# Shaping a nanobody against a Post-SET domain-containing protein

The target is a Post-SET domain-containing protein from Actinomycetota, and the sequence used may be one domain of it. Its site combines a helical face, neighbouring strands and the loops around them.

Target sequence: MGTREERIGKNEALFREVNERIREITTYDEDAEFLCECGDATCTEAIHMTLGEYEGLRADPTHFAVIAGHELPDVEQVILQNDRFAVVEKGIGDATKVALETDPRS

Starting nanobody: QVQLAESGGGLVQPGGSLRLSCSASGGIDSFSVMGWYRQAPGKQRELVASILIIFGSLTNYADSVKGRFTISRDNVEKRVYLEMNNLKPEDTAVYYCNARRRGLQYWGQGTQVTVSS

The two are predicted to dock like this:
């Protein structure tokens, strides 16, 4: 495990990979409970998302969905939010590189 | 190259309303998120509102504008709007359209909004 930013990015990418599996098994037109994609590897919070919301999230590999309060302001910025979750964008640097390099949709 | 164009700025009295509009060369569908930022003289640029382009119900607002401003998109016109109601002198700023795609940001040239009696 390299820097703190690299560790955070790897944790987020792991949660994203699990959510991709949840998406794969979700039947078309259904909502699902996805995992919070924060940098805390011990997080067990779930986020209710529609498929449209999830697909919109995945359209940009630098974006992750987290429970409110789970964002890390020093490495990411909240760019969207509602009453169920926030979308964060990774800042410039190693965290952004990890997010792009681990893009499950590339 | 991506070019963003803002319109709708101007001079308005306190309590008034304005609607800003933003378009992109080539349309807006290729962006993940678009939004509005503002910068007053001597201050840093700050987020005003943002919206998910693929799914228009997911938004974010600065606390200072919640309940007064509404961001939206129009799928037919391929534009993003900022409806600004109950404007206050502290809303005076240059407003910039912003678009995000795969870790890159694009900015418009800005449109002036002035709230003064």
């Amino acid at each position: 495990m390299g820097t703190r930013e690299e560790r955070i990015g790897k944790n987020e990418a792991l949660f994203r990979e699990v959510n991709e599996r949840i998406r794969e098994i979700t039947t078309y037109d259904e909502d699902a409970e996805f995992l919070c994609e924060c940098g805390d590897a011990t997080c067990t919070e779930a986020i209710h998302m529609t498929l449209g919301e999830y697909e919109g999230l995945r359209a940009d590999p630098t974006h992750f969905a987290v429970i409110a309060g789970h964002e890390l302001p020093d490495v990411e910025q909240v760019i969207l939010q509602n009453d169920r979750f926030a979308v964060v964008e990774k800042g410039i640097g190693d965290a952004t590189k990890v997010a792009l390099e681990t893009d499950p949709r590339s | 190259q991506v070019q963003l164009a803002e319109s709708g700025g101007g001079l308005v009295q306190p309590g008034g309303s304005l609607r800003l509009s933003c378009s992109a060369s080539g349309g807006i569908d290729s962006f993940s998120v678009m939004g509005w930022y503002r910068q007053a003289p001597g201050k840093q640029r700050e987020l005003v509102a943002s919206i998910l382009i693929i799914f228009g119900s997911l938004t974010n607002y600065a606390d200072s504008v919640k309940g007064r401003f509404t961001i939206s998109r129009d799928n037919v016109e391929k534009r993003v709007y900022l409806e600004m109601n109950n404007l206050k002198p502290e809303d005076t700023a240059v407003y910039y359209c912003n678009a995000r795609r795969r870790g890159l940001q694009y900015w418009g040239q800005g449109t002036q909004v002035t709230v003064s009696s």

Residues are numbered sequentially along each chain, not by an antibody scheme. All structures and outcomes here are computed predictions, and none is measured. Each step mutates the current lead, initially the starting nanobody, and is compared with it.

## The helix and the strand edge

Step 1 pairs F55Q in CDR2 with G103D in CDR3, and the variant comes out behind in the prediction. Gln55 trades the phenylalanine's packing on target Gly52 for hydrogen bonds to target Thr50 and the Glu53 backbone, while the new aspartate rests against target Leu100. Elsewhere, binder Ser32 loses target Asp60 and binder Val33 loses target Ile79, which may outweigh the gains.

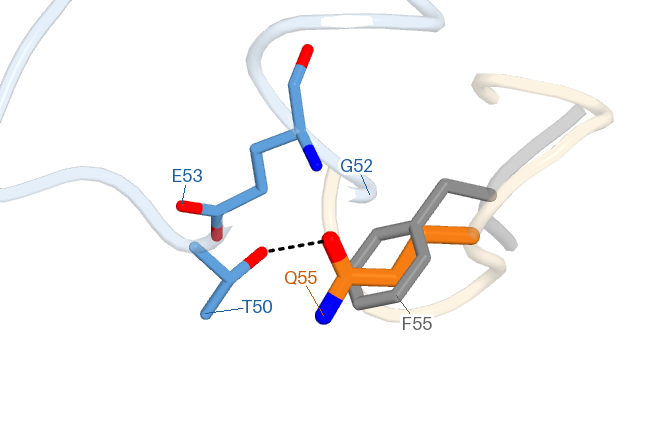
F55Q near target Thr50, Gly52 and Glu53, with the old side chain gray, the new one orange and target residues blue. These views use one predicted model apiece and draw its polar contacts as dashes; the text follows the consensus of the predictions, so the two can differ.

In step 2, S50K in CDR2 underperforms badly in silico. Ser50 hydrogen-bonds to the backbone of target Ile79, on a strand, whereas the lysine variant has no reliable placement. A long, charged side chain probably fits poorly so close to the strand.

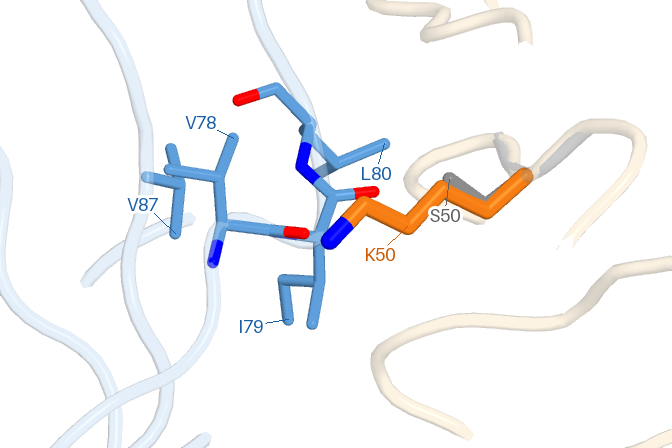
S50K laid onto the earlier pose, beside target Val78, Ile79, Leu80 and Val87.

Step 3 tries V33Y in CDR1, and the modelled interaction gets much weaker. Valine lies against target Ile79 and Leu80, a compact hydrophobic contact. Tyrosine yields no dependable pose, suggesting that its ring is too large.

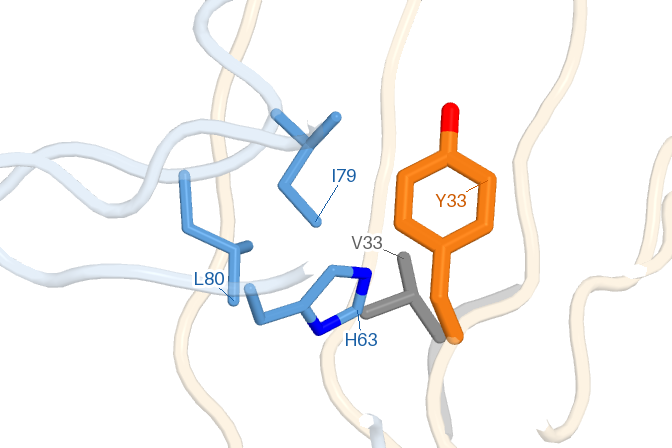
V33Y with target His63, Ile79 and Leu80.

## Around the target's Asp60 loop

Step 4 makes G103D alone and falls far behind in the prediction. Binder Gly103 only grazes target Asp60 and Thr62, and with aspartate the complex cannot be placed confidently. Added charge near an acidic loop, or lost backbone freedom, could be responsible. Why the same mutation does less harm alongside F55Q is unclear.

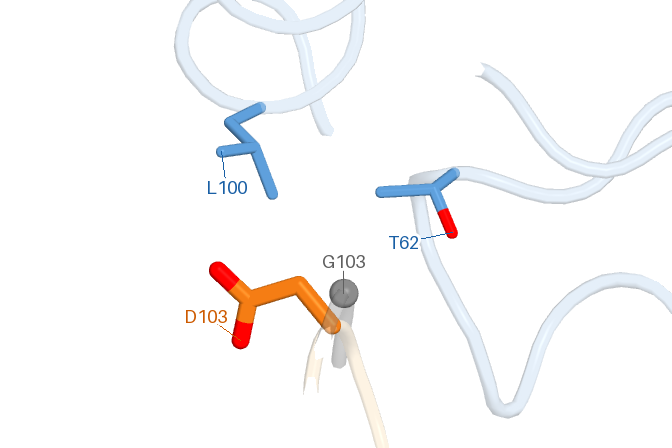
G103D with target Thr62 and Leu100.

Step 5 combines S32D in CDR1 with G103N, and the pair strongly underperforms in silico. Ser32 touches and hydrogen-bonds to target Asp60, so an aspartate here might be repelled. However, the pose is uncertain and the glycine is also gone, so neither mutation can be singled out.

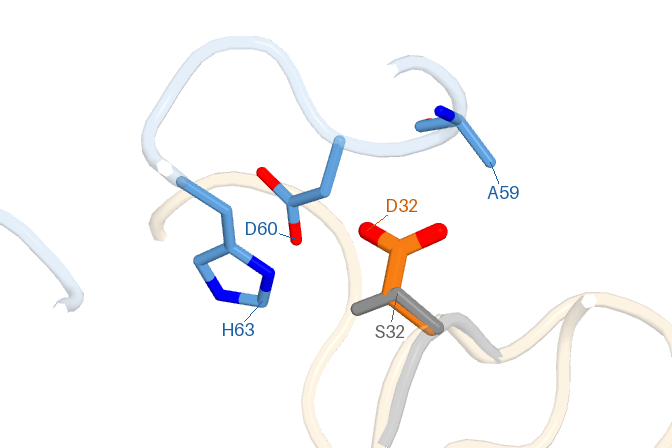
S32D laid onto the earlier pose, near target Ala59, Asp60 and His63.

With S32F in step 6, the modelled interaction weakens sharply. Phenylalanine cannot make the serine's hydrogen bond to target Asp60, and no credible pose emerges. Its bulk is a plausible problem against this loop.

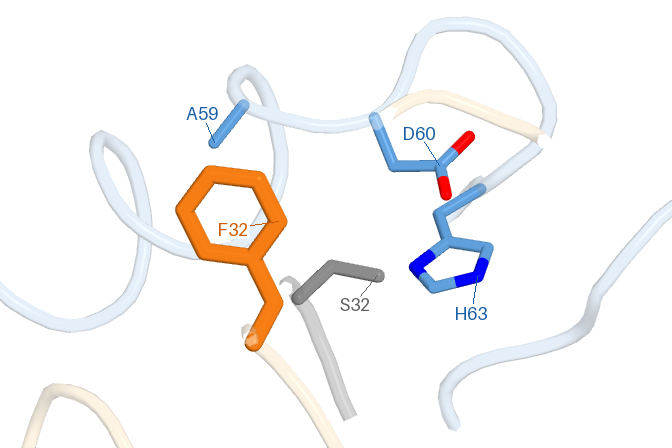
S32F with target Ala59, Asp60 and His63.

## CDR2 and the flanking loops

Step 7 introduces G56S and S57P in CDR2 and comes out ahead in the prediction. Neither old residue touches the target consistently. Ser56 now nestles against target Gly52 and Glu53 on the helix, while Pro57 stays clear and may stiffen the loop. Either could be helping, and both enter the current lead.

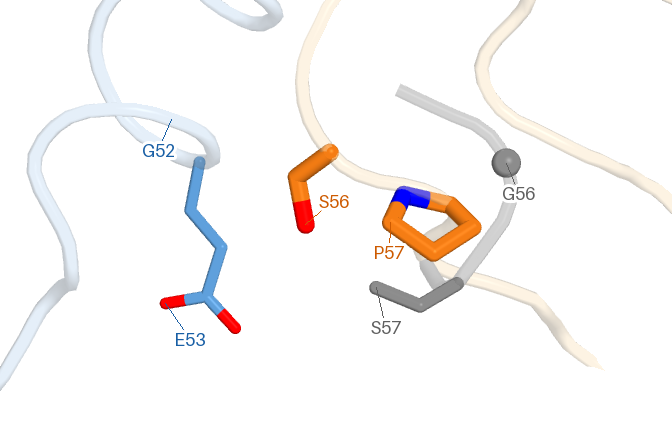
G56S and S57P near target Gly52 and Glu53, with the old binder laid onto the new pose.

In step 8, V33Y together with R102H in CDR3 lands far behind in the prediction, without a trustworthy pose. In the current lead, Val33 contacts target His63, Ile79 and Leu80. Arg102 lies on target Pro61, hydrogen-bonds through its backbone to Asp60 and forms a salt bridge with target Asp103. Histidine is shorter and usually neutral, but V33Y alone was already damaging, so the cost of R102H is unknown.

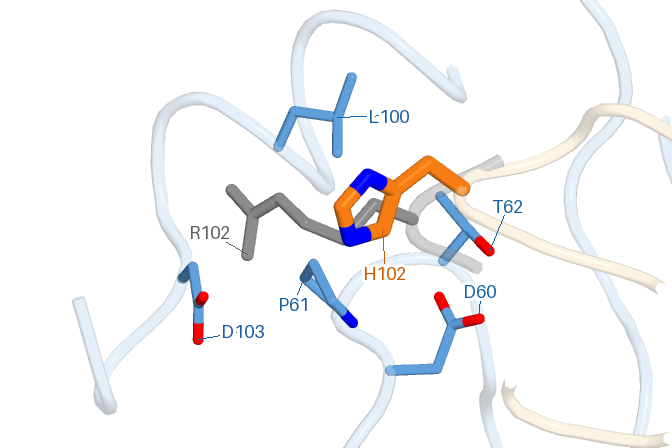
R102H with target Asp60, Pro61, Thr62, Leu100 and Asp103.

Step 9 couples V33Y with R101K in CDR3, and the modelled interaction is again much weaker, its geometry unresolved. Arg101 merely brushes target Asp60, and lysine preserves its charge. The tyrosine, replacing a well-packed valine, is the likelier cause.

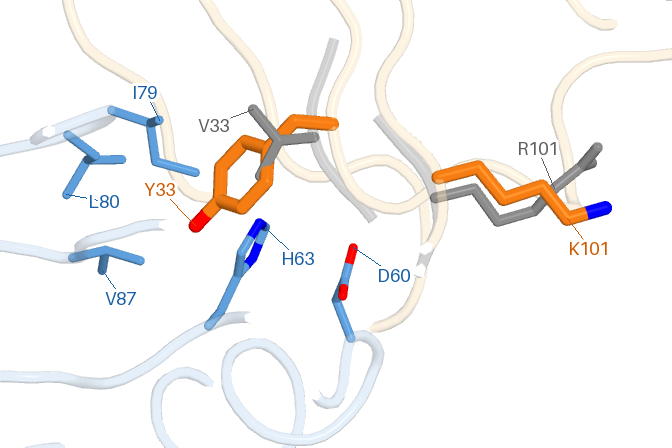
V33Y and R101K with target Asp60, His63, Ile79, Leu80 and Val87.

Step 10, L52N in CDR2, outperforms the current lead in silico and is carried forward. Leucine contacts target Gly56 and Leu80, whereas asparagine keeps only Leu80. Binder Val33 and Arg100 also lose target Ile79, and Phe55 loses target Gly52. In exchange, binder Thr59 gains a backbone-to-backbone hydrogen bond with target Gln81, and framework Asn60 hydrogen-bonds to the same residue. The polar replacement may let CDR2 settle better along the strand.

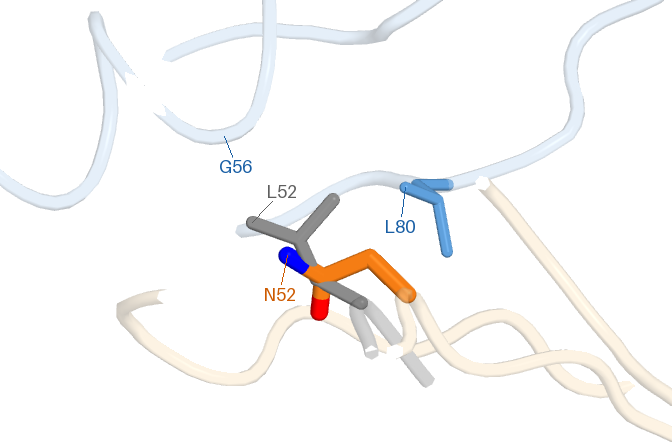
L52N with target Gly56 and Leu80.

For step 11, F55L and G103L, the prediction puts the variant far behind. Phe55 covers target Glu55 and Gly56, while binder Gly103 sits at the fringe of Asp60 and Thr62. The leucines give no convincing pose. Every variant replacing this glycine has fared worse, although losing the flat aromatic ring may also contribute.

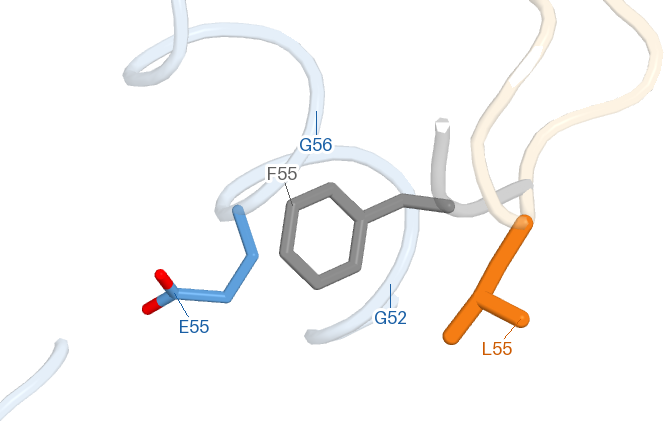
F55L with target Gly52, Glu55 and Gly56.

## The charged contacts and the rim

Step 12 makes R100L in CDR3, which greatly weakens the modelled interaction and leaves the pose uncertain. Arg100 hydrogen-bonds to target Gln77 and forms a salt bridge with Glu89. Leucine can do neither, so these polar contacts appear important.

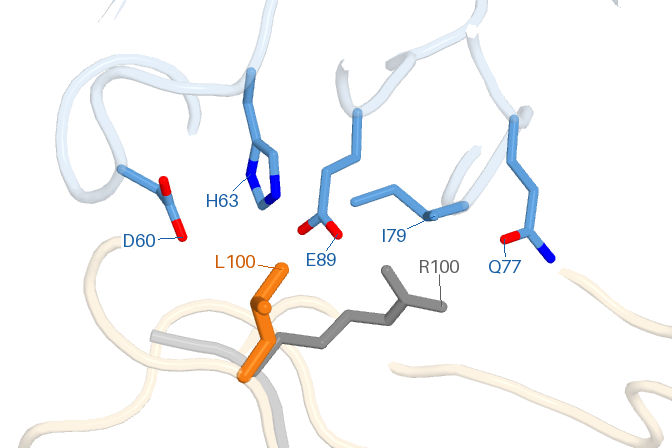
R100L laid onto the earlier pose, near target Asp60, His63, Gln77, Ile79 and Glu89.

Step 13 joins S32A in CDR1 to I54K in CDR2, and the pair comes out ahead in the prediction. Ala32 stays against target Asp60 without the hydrogen bond, so small size may matter more than the hydroxyl. Lys54 gives up the isoleucine's contact with target Ala59 and only skims Gly56, while binder Phe55 regains target Gly52. A positive charge may suit this acidic target, though no new salt bridge appears. The current lead takes both mutations, their separate effects unknown.

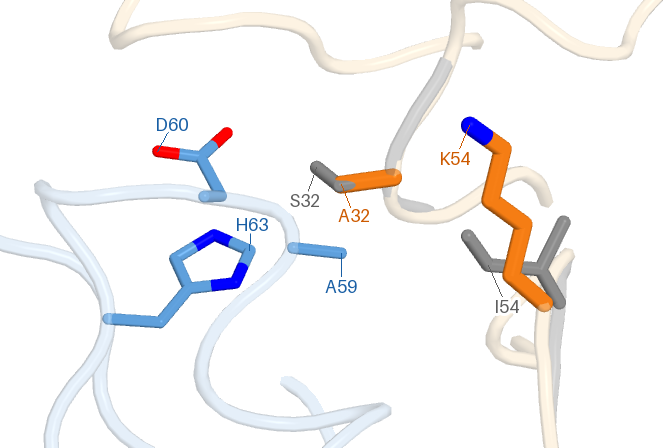
S32A and I54K with target Ala59, Asp60 and His63.

In step 14, S30R in CDR1 and L104V in CDR3 leave the prediction essentially unchanged. Neither position makes lasting contact with the target before or after, which fits the neutral result. The mutations are not kept.

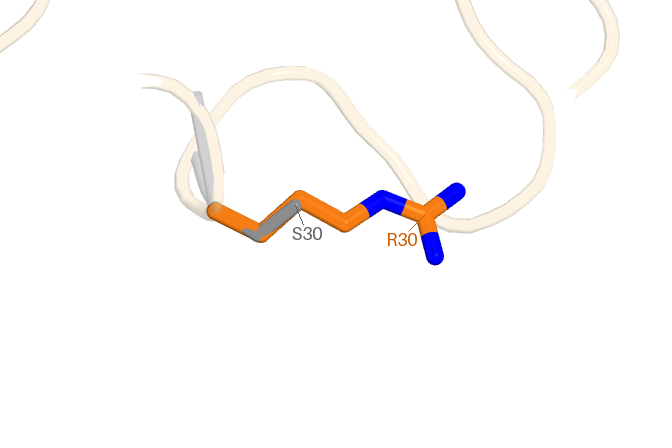
S30R, with no target residue close enough to be drawn.

## Across the helix and sheet

Step 15, F55Y with R100T, underperforms by a wide margin in silico. Tyr55 preserves the ring's packing on target Gly52, Glu55 and Gly56. Thr100, however, loses the arginine's bonds to target Gln77 and Glu89. Binder Tyr37 picks up Gln77 and Val33 gains target His63 and Ile79, but binder Ser56, Leu58 and Arg102 each shed contact. Given step 12, the missing arginine is the more likely cause.

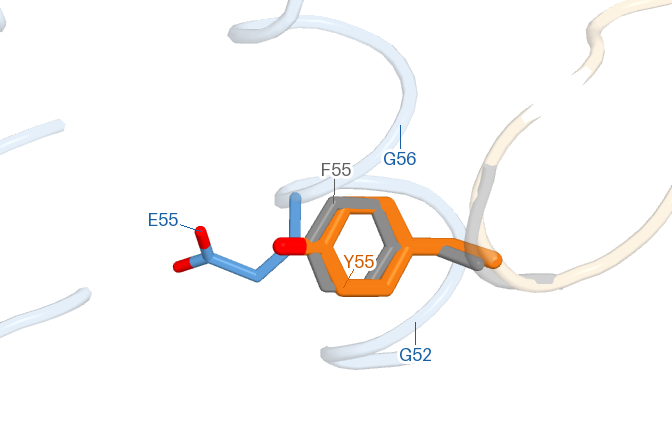
F55Y with target Gly52, Glu55 and Gly56.

Step 16 applies S50K to the current lead, and the modelled interaction gets far weaker. Lys50 retains the hydrogen bond to the target Ile79 backbone and also packs against that residue. Yet binder Asn52 loses target Leu80, Ser56 loses Glu53, and Thr59 loses its backbone bond to Gln81. The longer side chain seems to displace the rest of CDR2.

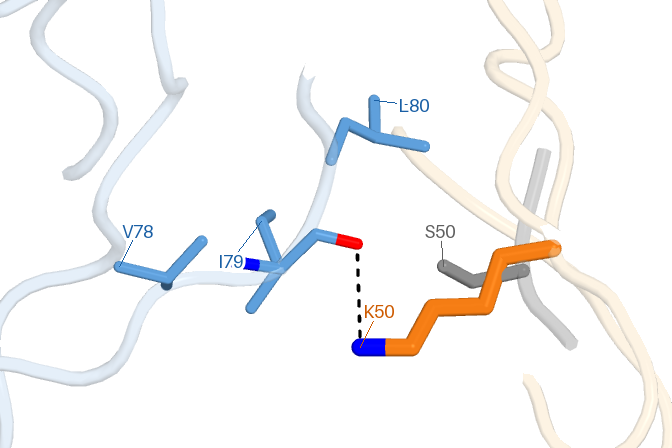
S50K with target Val78, Ile79 and Leu80.

Step 17 combines A32T in CDR1 with L58R in CDR2 and comes out far behind in the prediction, with no settled pose. Ala32 abuts target Asp60, and Leu58 lies among target Leu80, Gln81, Asn82 and Phe85. Branched threonine might crowd the loop, or arginine might disrupt the partly hydrophobic patch.

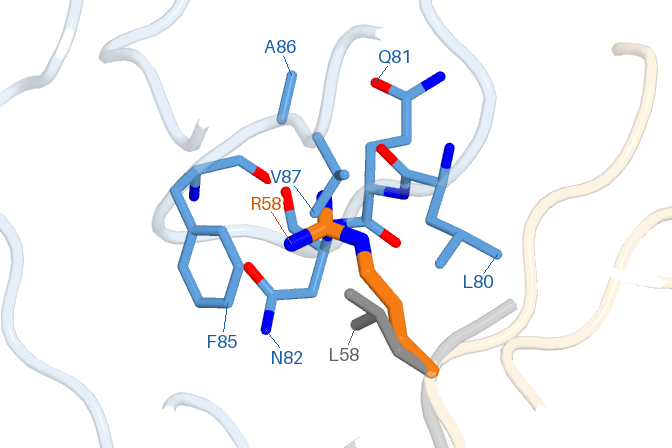
L58R laid onto the earlier pose, near target Leu80, Gln81, Asn82, Phe85, Ala86 and Val87.

## What the target wants

The best design is the one from step 13, carrying S32A, L52N, I54K, G56S and S57P. It far outperforms the start in silico, and its interface is predicted with confidence.

Final nanobody: QVQLAESGGGLVQPGGSLRLSCSASGGIDSFAVMGWYRQAPGKQRELVASINIKFSPLTNYADSVKGRFTISRDNVEKRVYLEMNNLKPEDTAVYYCNARRRGLQYWGQGTQVTVSS

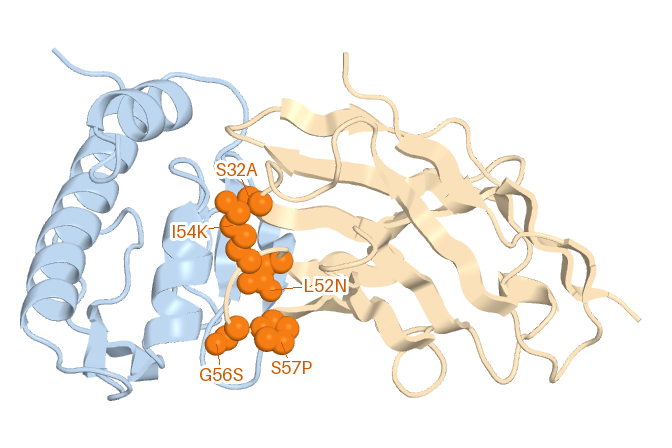
The final complex, target pale blue and binder pale orange, with side chains that differ from the start as orange spheres.

The predictions favor a close fit along the target's Ile79 to Gln81 stretch. Compact binder residues Val33 and Ser50 suit it, as does polar Asn52 in place of leucine. Thr59 and Asn60 hydrogen-bond to target Gln81, and hydrophobic Leu58 meets target Leu80 and Phe85. Over the helix, the favored design places aromatic Phe55 and small Ser56, with Lys54 and Pro57 alongside, though their individual contributions are untested.

In CDR3, the predictions favor a long, positive Arg100 that reaches target Gln77 and Glu89. Arg102 pairs with target Asp103, but was never changed alone. Beside target Asp60, they favor a very small residue at binder position 32 and glycine at 103.

The changes to avoid, on this computed evidence, are large rings at binder positions 32 and 33, lysine at 50, removing Arg100, and replacing Gly103, especially with aspartate.